# Nanobody variants against Stage V sporulation protein G

The target was the bacterial Stage V sporulation protein G.

Target sequence: MDVTDAKVYPVKDSKNKIRAYAHIVLNEALRLSGLKVIEGENGLFVGYPSEKGQDGKYHSLFNPITRESRNIIQDVVLENYERAIAAVL

Starting nanobody, numbered sequentially along the chain: QVQLVESGGGLVQAGGSLRLACIASGRTFSDLNMAWFRQAPGKEREFVAAIRAYTRSTYYGESVKGRFTISRDNAKNTVYLQMNRLKPEDTAVYFCAAQDIYRVNPYRASAMQFWGQGTQVTVSS

Folding the sequences together gives this model.
């Protein structure tokens, strides 16, 4: 699995912990949208889109299912986030 | 926590080469962005090079671009700095530094969470 592109869109509103929205492209073929850069206790991490189901609980629309794939996506997205916020300096 | 131990420093003539190594322990090395900074006497600590954990994207300070190469070996928990065509201006204490993959800006000292003790590099003319 290769993350072949990523775009990160920083947000100015800080009412919650969301710092940016993002999308990625896998294998030059599949675009996944709705990723978030979130401020956690140990730093930033990537959140995945979810919806509230009939049971009242939130369920991910998609997410990485291996630690390696999660960390690859996170590294790519956070690298693009740092470039985006550095361009504003 | 993370301990970082640098090695490979020393005295070298101008135009020469050195390879620095930094061995990390205490956390999973594959989840750390790794960097080198340097500090000459009386000067501010300066960014030298960084390499991200998973993308392996590399960053270089302008003064070393084209002469220095950063690399990593996850099997040995080691980051390297190959320094070629050394100049007297490269004389400094070189520090290994690390940040979690959840951090940004591996080229800023203020973003680093862990630091080595440093290794002296002296370039004579």
């Amino acid at each position: 699995m290769d993350v072949t592109d990523a775009k990160v869109y920083p947000v100015k509103d800080s009412k919650n912990k969301i710092r940016a929205y993002a999308h990625i492209v896998l294998n030059e073929a599949l675009r996944l949208s709705g990723l978030k850069v979130i401020e956690g206790e140990n730093g930033l991490f990537v959140g995945y889109p979810s919806e509230k189901g009939q049971d009242g609980k939130y369920h991910s629309l998609f997410n990485p299912i291996t630690r390696e794939s999660r960390n690859i996506i996170q590294d790519v997205v956070l690298e693009n986030y740092e470039r985006a916020i550095a361009a504003v300096l | 926590q993370v301990q970082l131990v640098e090695s490979g420093g020393g005295l070298v003539q101008a135009g020469g080469s050195l390879r620095l190594a930094c061995i990390a322990s205490g956390r999973t090395f594959s989840d750390l962005n790794m960097a080198w900074f340097r500090q000459a006497p009386g000067k501010e600590r300066e960014f030298v090079a960084a390499i991200r954990a998973y993308t392996r994207s590399t960053y270089y300070g302008e003064s070393v671009k084209g002469r220095f190469t950063i690399s990593r070996d996850n099997a040995k928990n080691t980051v390297y700095l190959q320094m070629n065509r050394l100049k007297p201006e490269d004389t400094a204490v070189y520090f290994c530094a690390a940040q979690d993959i959840y951090r940004v800006n591996p080229y800023r000292a203020s973003a680093m969470q862990f630091w080595g003790q440093g290794t002296q590099v002296t370039v004579s003319s």

All structures and changes in binding described here came from computation, not experiment.

## The binder's CDR loops

The first variant carried Tyr102→Ser in CDR3. The parent had no reliable docked position, so Tyr102 had no assignable contacts. The edit was predicted to be deleterious and was dropped. The variant could not be placed either, leaving no structural explanation.

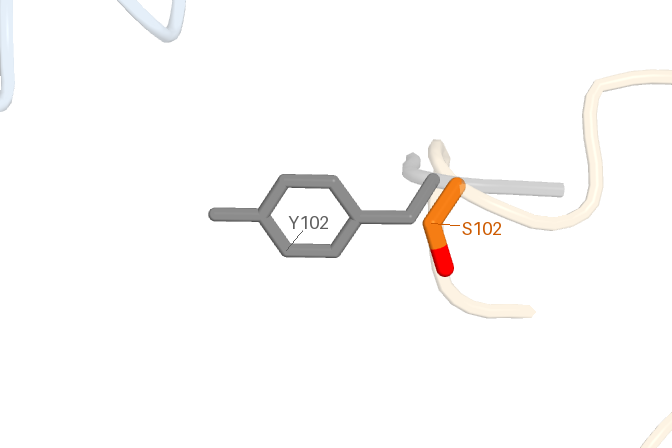
Tyr102→Ser, with no target residue near enough to draw; close-ups show old side chains in gray, new ones in orange and target residues in blue. Only one of the repeated predictions is pictured each time, with dashes for its possible hydrogen bonds; the description keeps to bonds found in a majority of the models.

Ile101→His altered the neighboring CDR3 residue, whose partners were also unknown. It was expected to hurt binding, again without a dependable model of the complex.

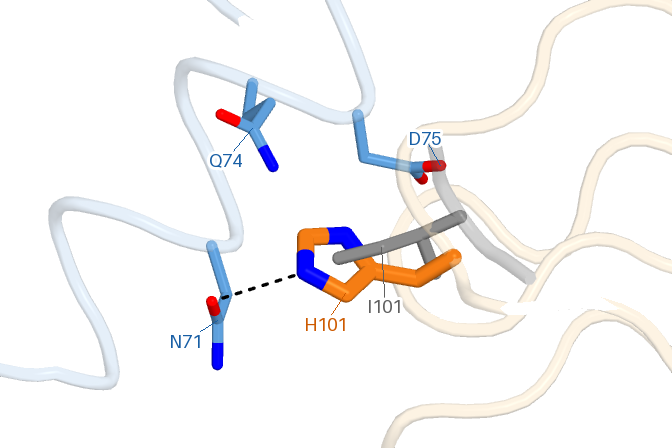
Ile101→His with target Asn71, Gln74 and Asp75.

Asp31→Thr in CDR1 was paired with Ala53→His in CDR2, both at sites without established contacts. This variant was predicted to bind worse, and its placement remained uncertain.

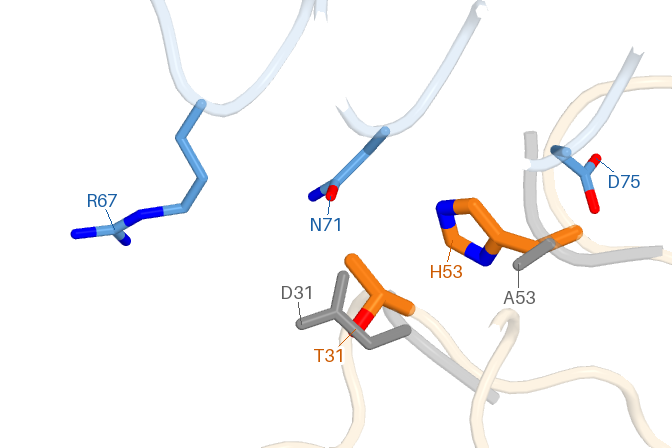
Asp31→Thr and Ala53→His with target Arg67, Asn71 and Asp75.

Ser57→Arg in CDR2 and Tyr102→Phe replaced two residues of the same unplaced parent. The pair was predicted to be damaging, with no trustworthy contacts to show why.

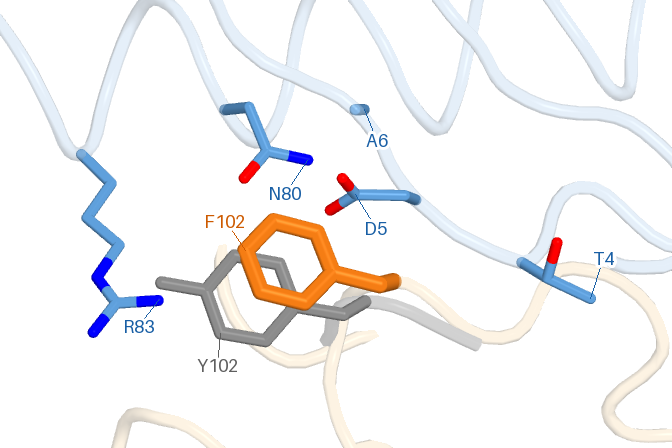
Tyr102→Phe with target Thr4, Asp5, Ala6, Asn80 and Arg83.

Thr28→Glu, Tyr54→Asn and Ile101→Arg changed one residue in each CDR, none with known partners. The combination was expected to hurt and yielded no clear binding mode. The starting sequence remained the parent.

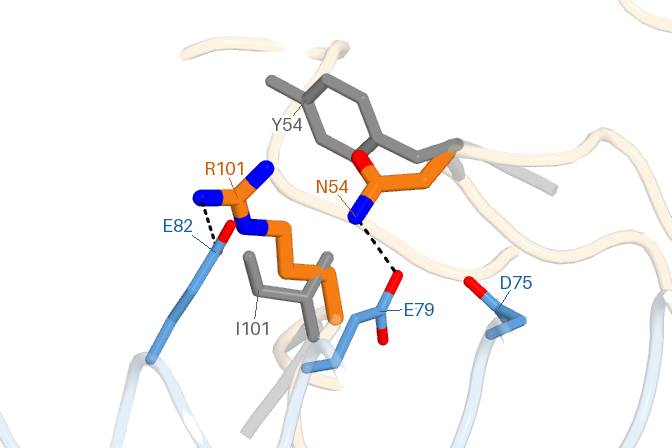
Tyr54→Asn and Ile101→Arg with target Asp75, Glu79 and Glu82.

## CDR3 and the target helix

Tyr102→Thr, Arg103→Ser and Pro106→Gly removed two large side chains and a rigid proline from CDR3, where contacts were still undefined. The variant was predicted to bind better and became the parent. It adopted a credible position on the target's helix: Thr102 rested against Leu78, Ser103 grazed Glu82, and the Gly106 backbone hydrogen-bonded to Glu82. A less bulky, more flexible loop may have fitted the helix more easily, although no single edit could be credited.

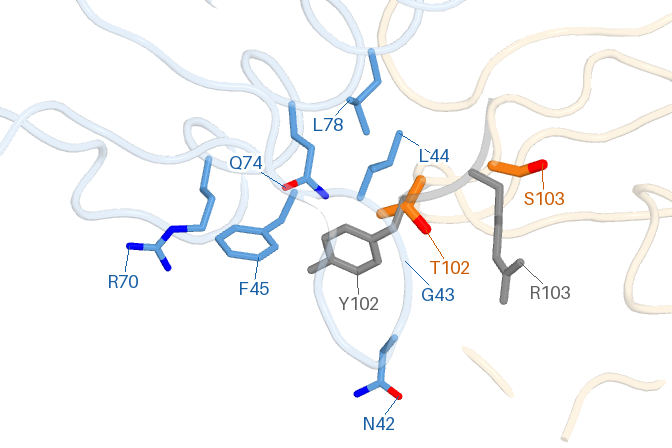
Tyr102→Thr and Arg103→Ser with target residues including Leu44, Gln74 and Leu78.

Gln99→Arg and Val104→Gly followed. Gln99 had no persistent contact, whereas Val104 lay against target Leu44, Tyr81 and Glu82. The modelled interface improved, and both edits were kept. Arg99 formed a salt bridge with Glu82, which Gly104 only brushed. Binder Thr102 lost its packing on Leu78 but gained a backbone-to-backbone hydrogen bond with Leu44, in a target strand. Pairing a positive charge with the acidic helix, together with this backbone bond, plausibly outweighed the lost packing.

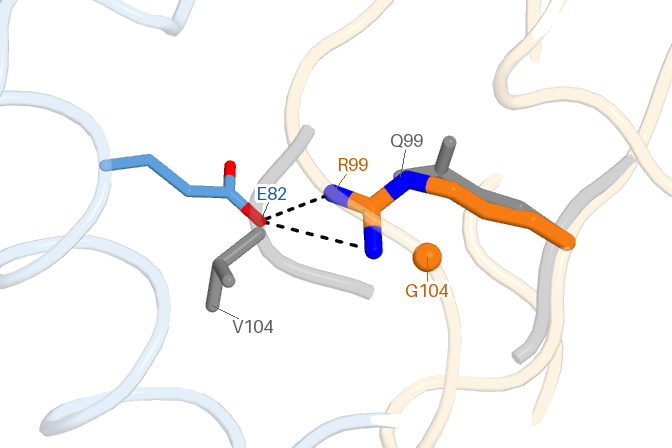
Gln99→Arg and Val104→Gly with target Glu82.

The next variant combined Asp31→Ser, Ile101→His and Asn105→Leu. Asp31 had a salt bridge to target Arg67 and a hydrogen bond to Asn71. Ile101 sat against Asn71 and Asp75, and Asn105 lightly touched Leu44, Tyr81, Glu82 and Ala87. The set was predicted to be beneficial and was carried forward.

Ser31 made no lasting contact, and Leu105 only skimmed Glu82 and Ala87, but His101 packed against Gln74 and Asp75 and hydrogen-bonded to Asp75. Binder Thr102 regained Leu78, while binder Thr55 lost its packing against Glu79. Histidine can offer a carboxylate a hydrogen bond that isoleucine cannot. Since the same edit had been unfavorable in the starting sequence, any benefit probably depended on the surrounding edits.

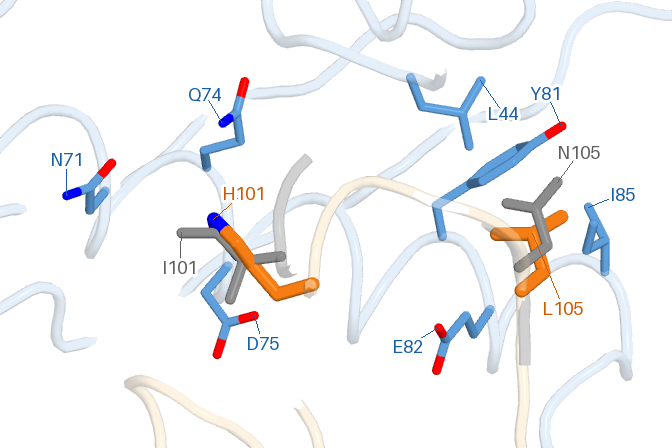
Ile101→His and Asn105→Leu with target residues including Leu44, Gln74, Asp75, Tyr81 and Glu82.

Ser103→Glu altered a CDR3 residue that by then had no stable target contact. It was predicted to be strongly deleterious and was discarded. No reliable complex remained, and lost Ser103 contacts could not explain this. The added negative charge may have been repelled by the acidic target surface.

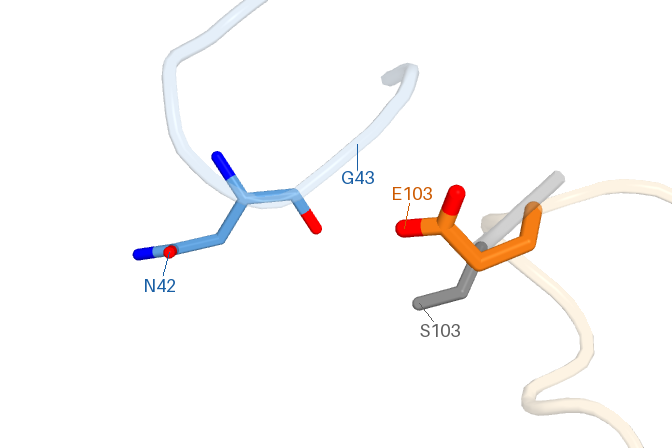
Ser103→Glu with target Asn42 and Gly43.

## CDR2, CDR3 and the surface from helix to C-terminus

Tyr54→Trp was combined with Thr102→Ser. Tyr54 lay against target Asn71, Ile72 and Asp75, with a backbone hydrogen bond to Asp75, while Thr102 bonded to the Leu44 backbone and packed against Leu78. The modelled interface deteriorated sharply, and the docking became uncertain. Tryptophan may have been too large, or serine may have lacked a useful methyl group. The parent was retained.

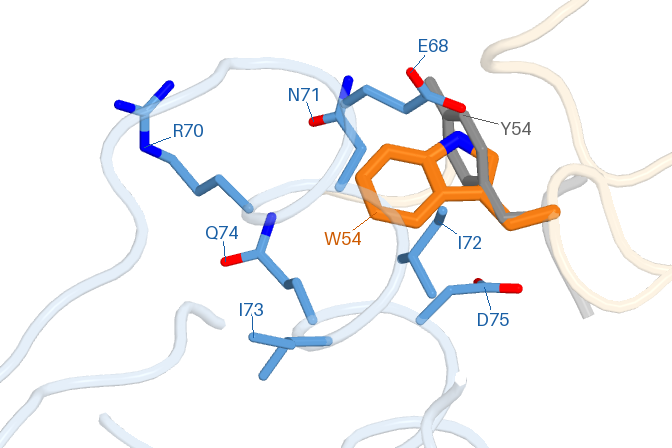
Tyr54→Trp with target residues including Asn71, Ile72 and Asp75.

Arg52→His, Thr102→Phe and Tyr107→Lys spanned both loops. Arg52 formed salt bridges with target Asp75 and Glu82 and leaned on Glu79. Thr102 contacted Leu44 and Leu78, and Tyr107 held Val88 through packing and a bond between backbones. The variant was predicted to bind much worse, had no dependable placement and was rejected. The shorter, mostly neutral histidine was unlikely to bridge both acids, though either accompanying edit could also have been responsible.

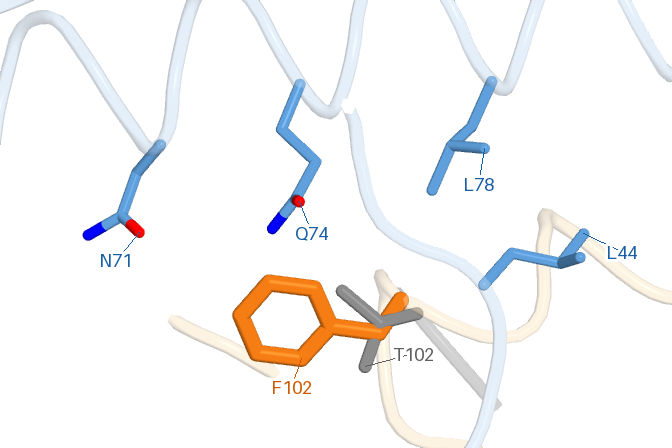
Thr102→Phe with target Leu44, Asn71, Gln74 and Leu78.

Arg99→Asn, Gly106→Asn and Arg108→Lys all fell within CDR3. Arg99 supplied a salt bridge to target Glu82, Gly106 lightly touched Glu82, Ala87 and Val88, and Arg108 grazed Val88. Together the edits were expected to hurt greatly and were not kept. The binding mode was no longer defined, possibly because of the missing charge at 99 or the added side chain at 106.

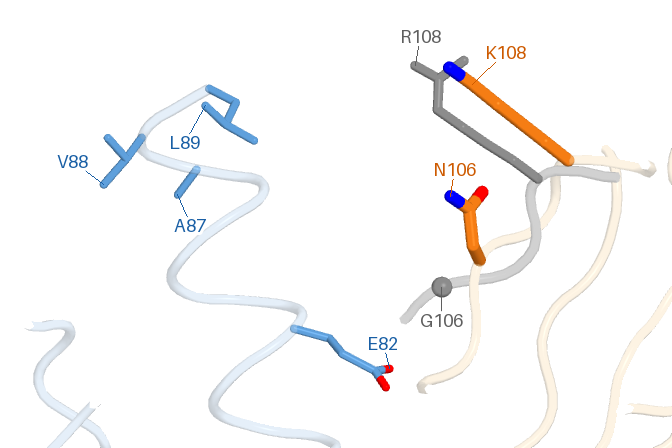
Gly106→Asn and Arg108→Lys with target Glu82, Ala87, Val88 and Leu89.

Tyr54→Val, Arg99→Lys and Tyr107→Phe changed the residues that met the target's Asn71–Asp75 stretch, Glu82 and Val88, respectively. This set was predicted to be highly damaging, gave no credible complex and was dropped. Keeping the charge at 99 and the ring at 107 was not enough. Valine may have covered too little of the helix, but its effect was not isolated.

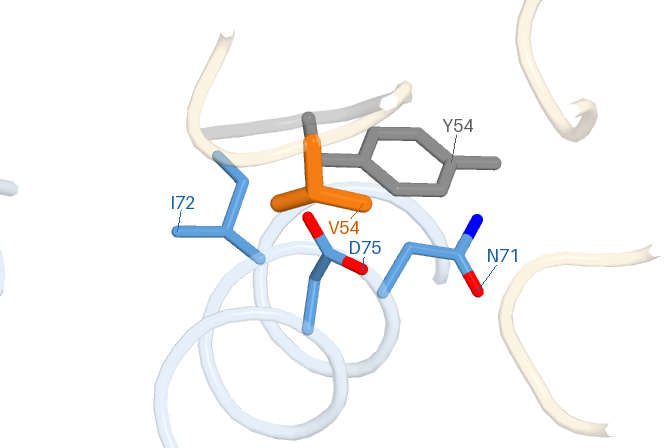
Tyr54→Val with target Asn71, Ile72 and Asp75.

His101→Asn replaced the ring that lay against target Gln74 and Asp75 and hydrogen-bonded to the latter. Binding was predicted to be far worse, and histidine stayed. The variant could not be docked with confidence. Asparagine can also donate hydrogen bonds, so histidine's reach and flat packing surface probably mattered in this parent.

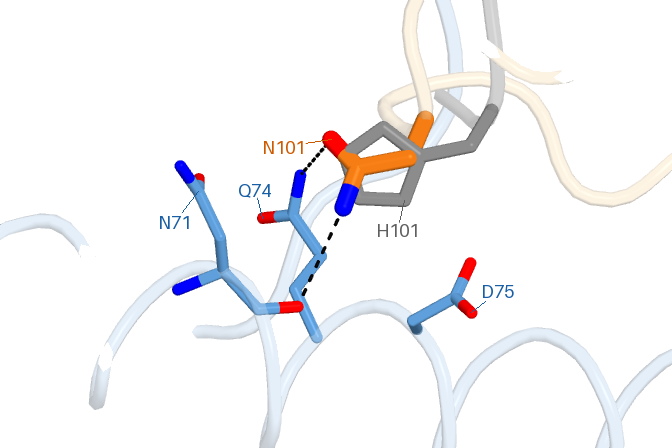
His101→Asn with target Asn71, Gln74 and Asp75.

Gly106→Tyr placed an aromatic ring where the binder had made only glancing contact with target Glu82, Ala87 and Val88. The modelled interface deteriorated severely and lost its defined position, so glycine was retained. Along with the earlier asparagine variant, this suggested that the site had little room for a side chain or needed glycine's backbone freedom.

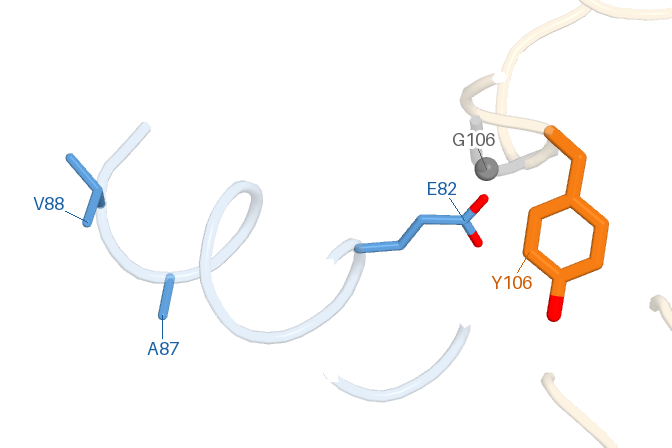
Gly106→Tyr with target Glu82, Ala87 and Val88.

Ala109→Pro changed a CDR3 residue with no sustained target contact. It was predicted to be advantageous, and the variant became the parent. Pro109 made no regular contact either, so direct interactions did not account for the result. Proline restricts the backbone and may have steadied the preceding residues beside the target's C-terminus.

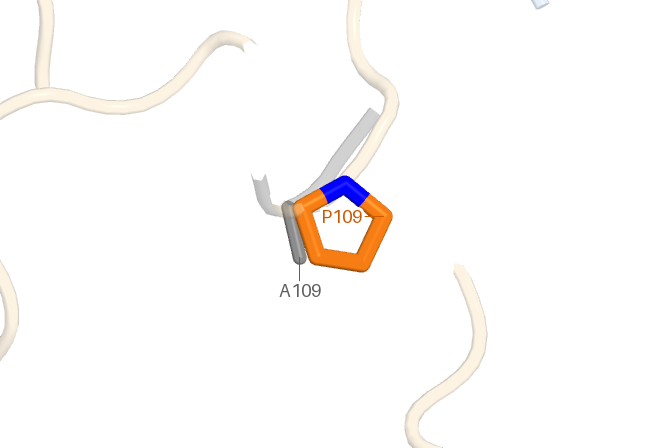
Ala109→Pro, with no target residue near enough to draw.

Arg52→Ala, Ser57→Gly and Arg99→Asp were tested together. The arginines provided salt bridges to target Asp75 and Glu82, and Ser57 hydrogen-bonded to Glu79. The variant was predicted to bind far worse and was set aside. It had no reliable placement, probably because two positive charges were removed and a negative one added opposite the acidic helix.

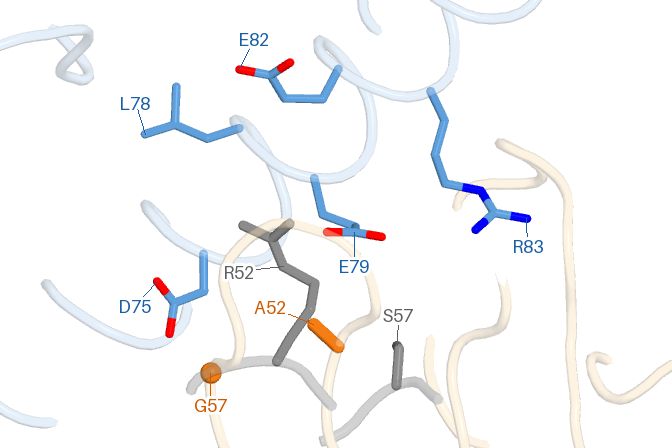
Arg52→Ala and Ser57→Gly with target residues including Asp75, Glu79 and Glu82.

Arg52→Lys, Ser57→Gln and Arg108→Asn altered the bridge to target Asp75 and Glu82, the hydrogen bond to Glu79, and a hydrogen bond from Arg108 to the Leu89 backbone. The combination was expected to hurt substantially, left the docking unresolved and was not adopted. Lysine keeps the charge but lacks arginine's broad guanidinium group, which may be needed to span two carboxylates. The other edits may have contributed as well.

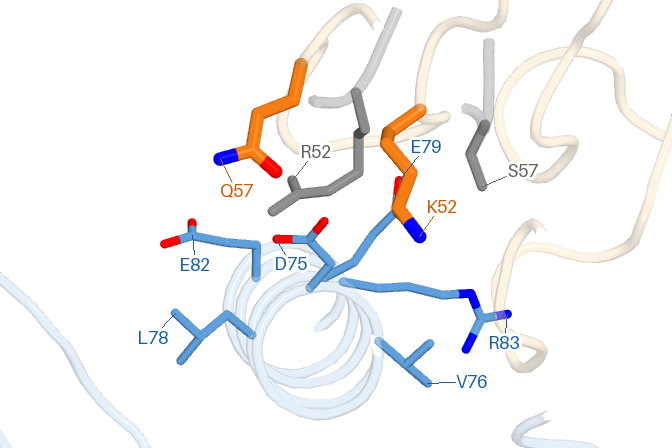
Arg52→Lys and Ser57→Gln with target residues including Asp75, Glu79, Glu82 and Arg83.

## What the target favors

The best design was the Ala109→Pro variant, which also carried Ser31, Arg99, His101, Thr102, Ser103, Gly104, Leu105 and Gly106. It had a confidently modelled interface and was predicted to bind far better than the starting nanobody.

Its sequence: QVQLVESGGGLVQAGGSLRLACIASGRTFSSLNMAWFRQAPGKEREFVAAIRAYTRSTYYGESVKGRFTISRDNAKNTVYLQMNRLKPEDTAVYFCAARDHTSGLGYRPSAMQFWGQGTQVTVSS

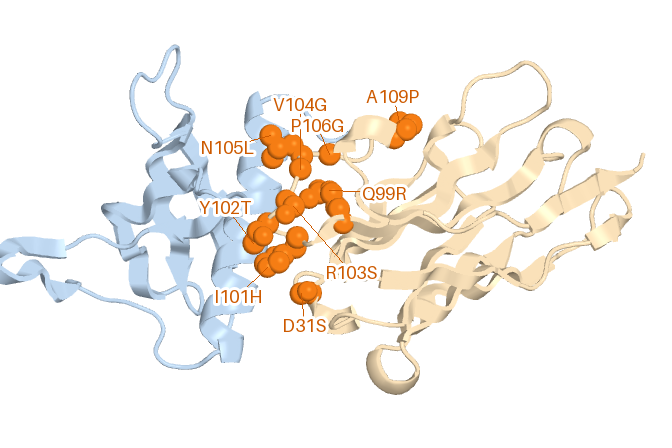
The whole complex, with the target in pale blue, the binder in pale orange and side chains that differ from the start as orange spheres.

The predictions favored positive charges and hydrogen-bond donors facing the target's acidic helix. Binder Arg52 bridged Asp75 and Glu82, Arg99 also paired with Glu82, and His101 bonded to Asp75. The hydroxyl-bearing Thr55, Ser57 and Tyr59 bonded to Glu79, with Tyr59 also reaching Arg83.

Packing and backbone bonds completed the modelled interface. Binder Tyr54 covered target Asn71, Ile72 and Asp75. The compact Thr102 met the Leu44 backbone and lay against Gln74 and Leu78, while the hydrophobic Leu105 rested on Leu44, Tyr81 and Glu82. Binder Gly106, Tyr107 and Arg108 hydrogen-bonded to the backbone of target Ala87, Val88 and Leu89, respectively, and framework Phe47 packed against Leu89. Proline was preferred to alanine just beyond this stretch, at 109.

The clearest changes to avoid, each predicted to be damaging alone, were glutamate at binder position 103, asparagine in place of His101 and a bulky ring at 106. Replacing Arg52, Arg99, Tyr54, Thr102 or Tyr107 was also disfavored, even with similar residues, although that evidence came only from combined edits.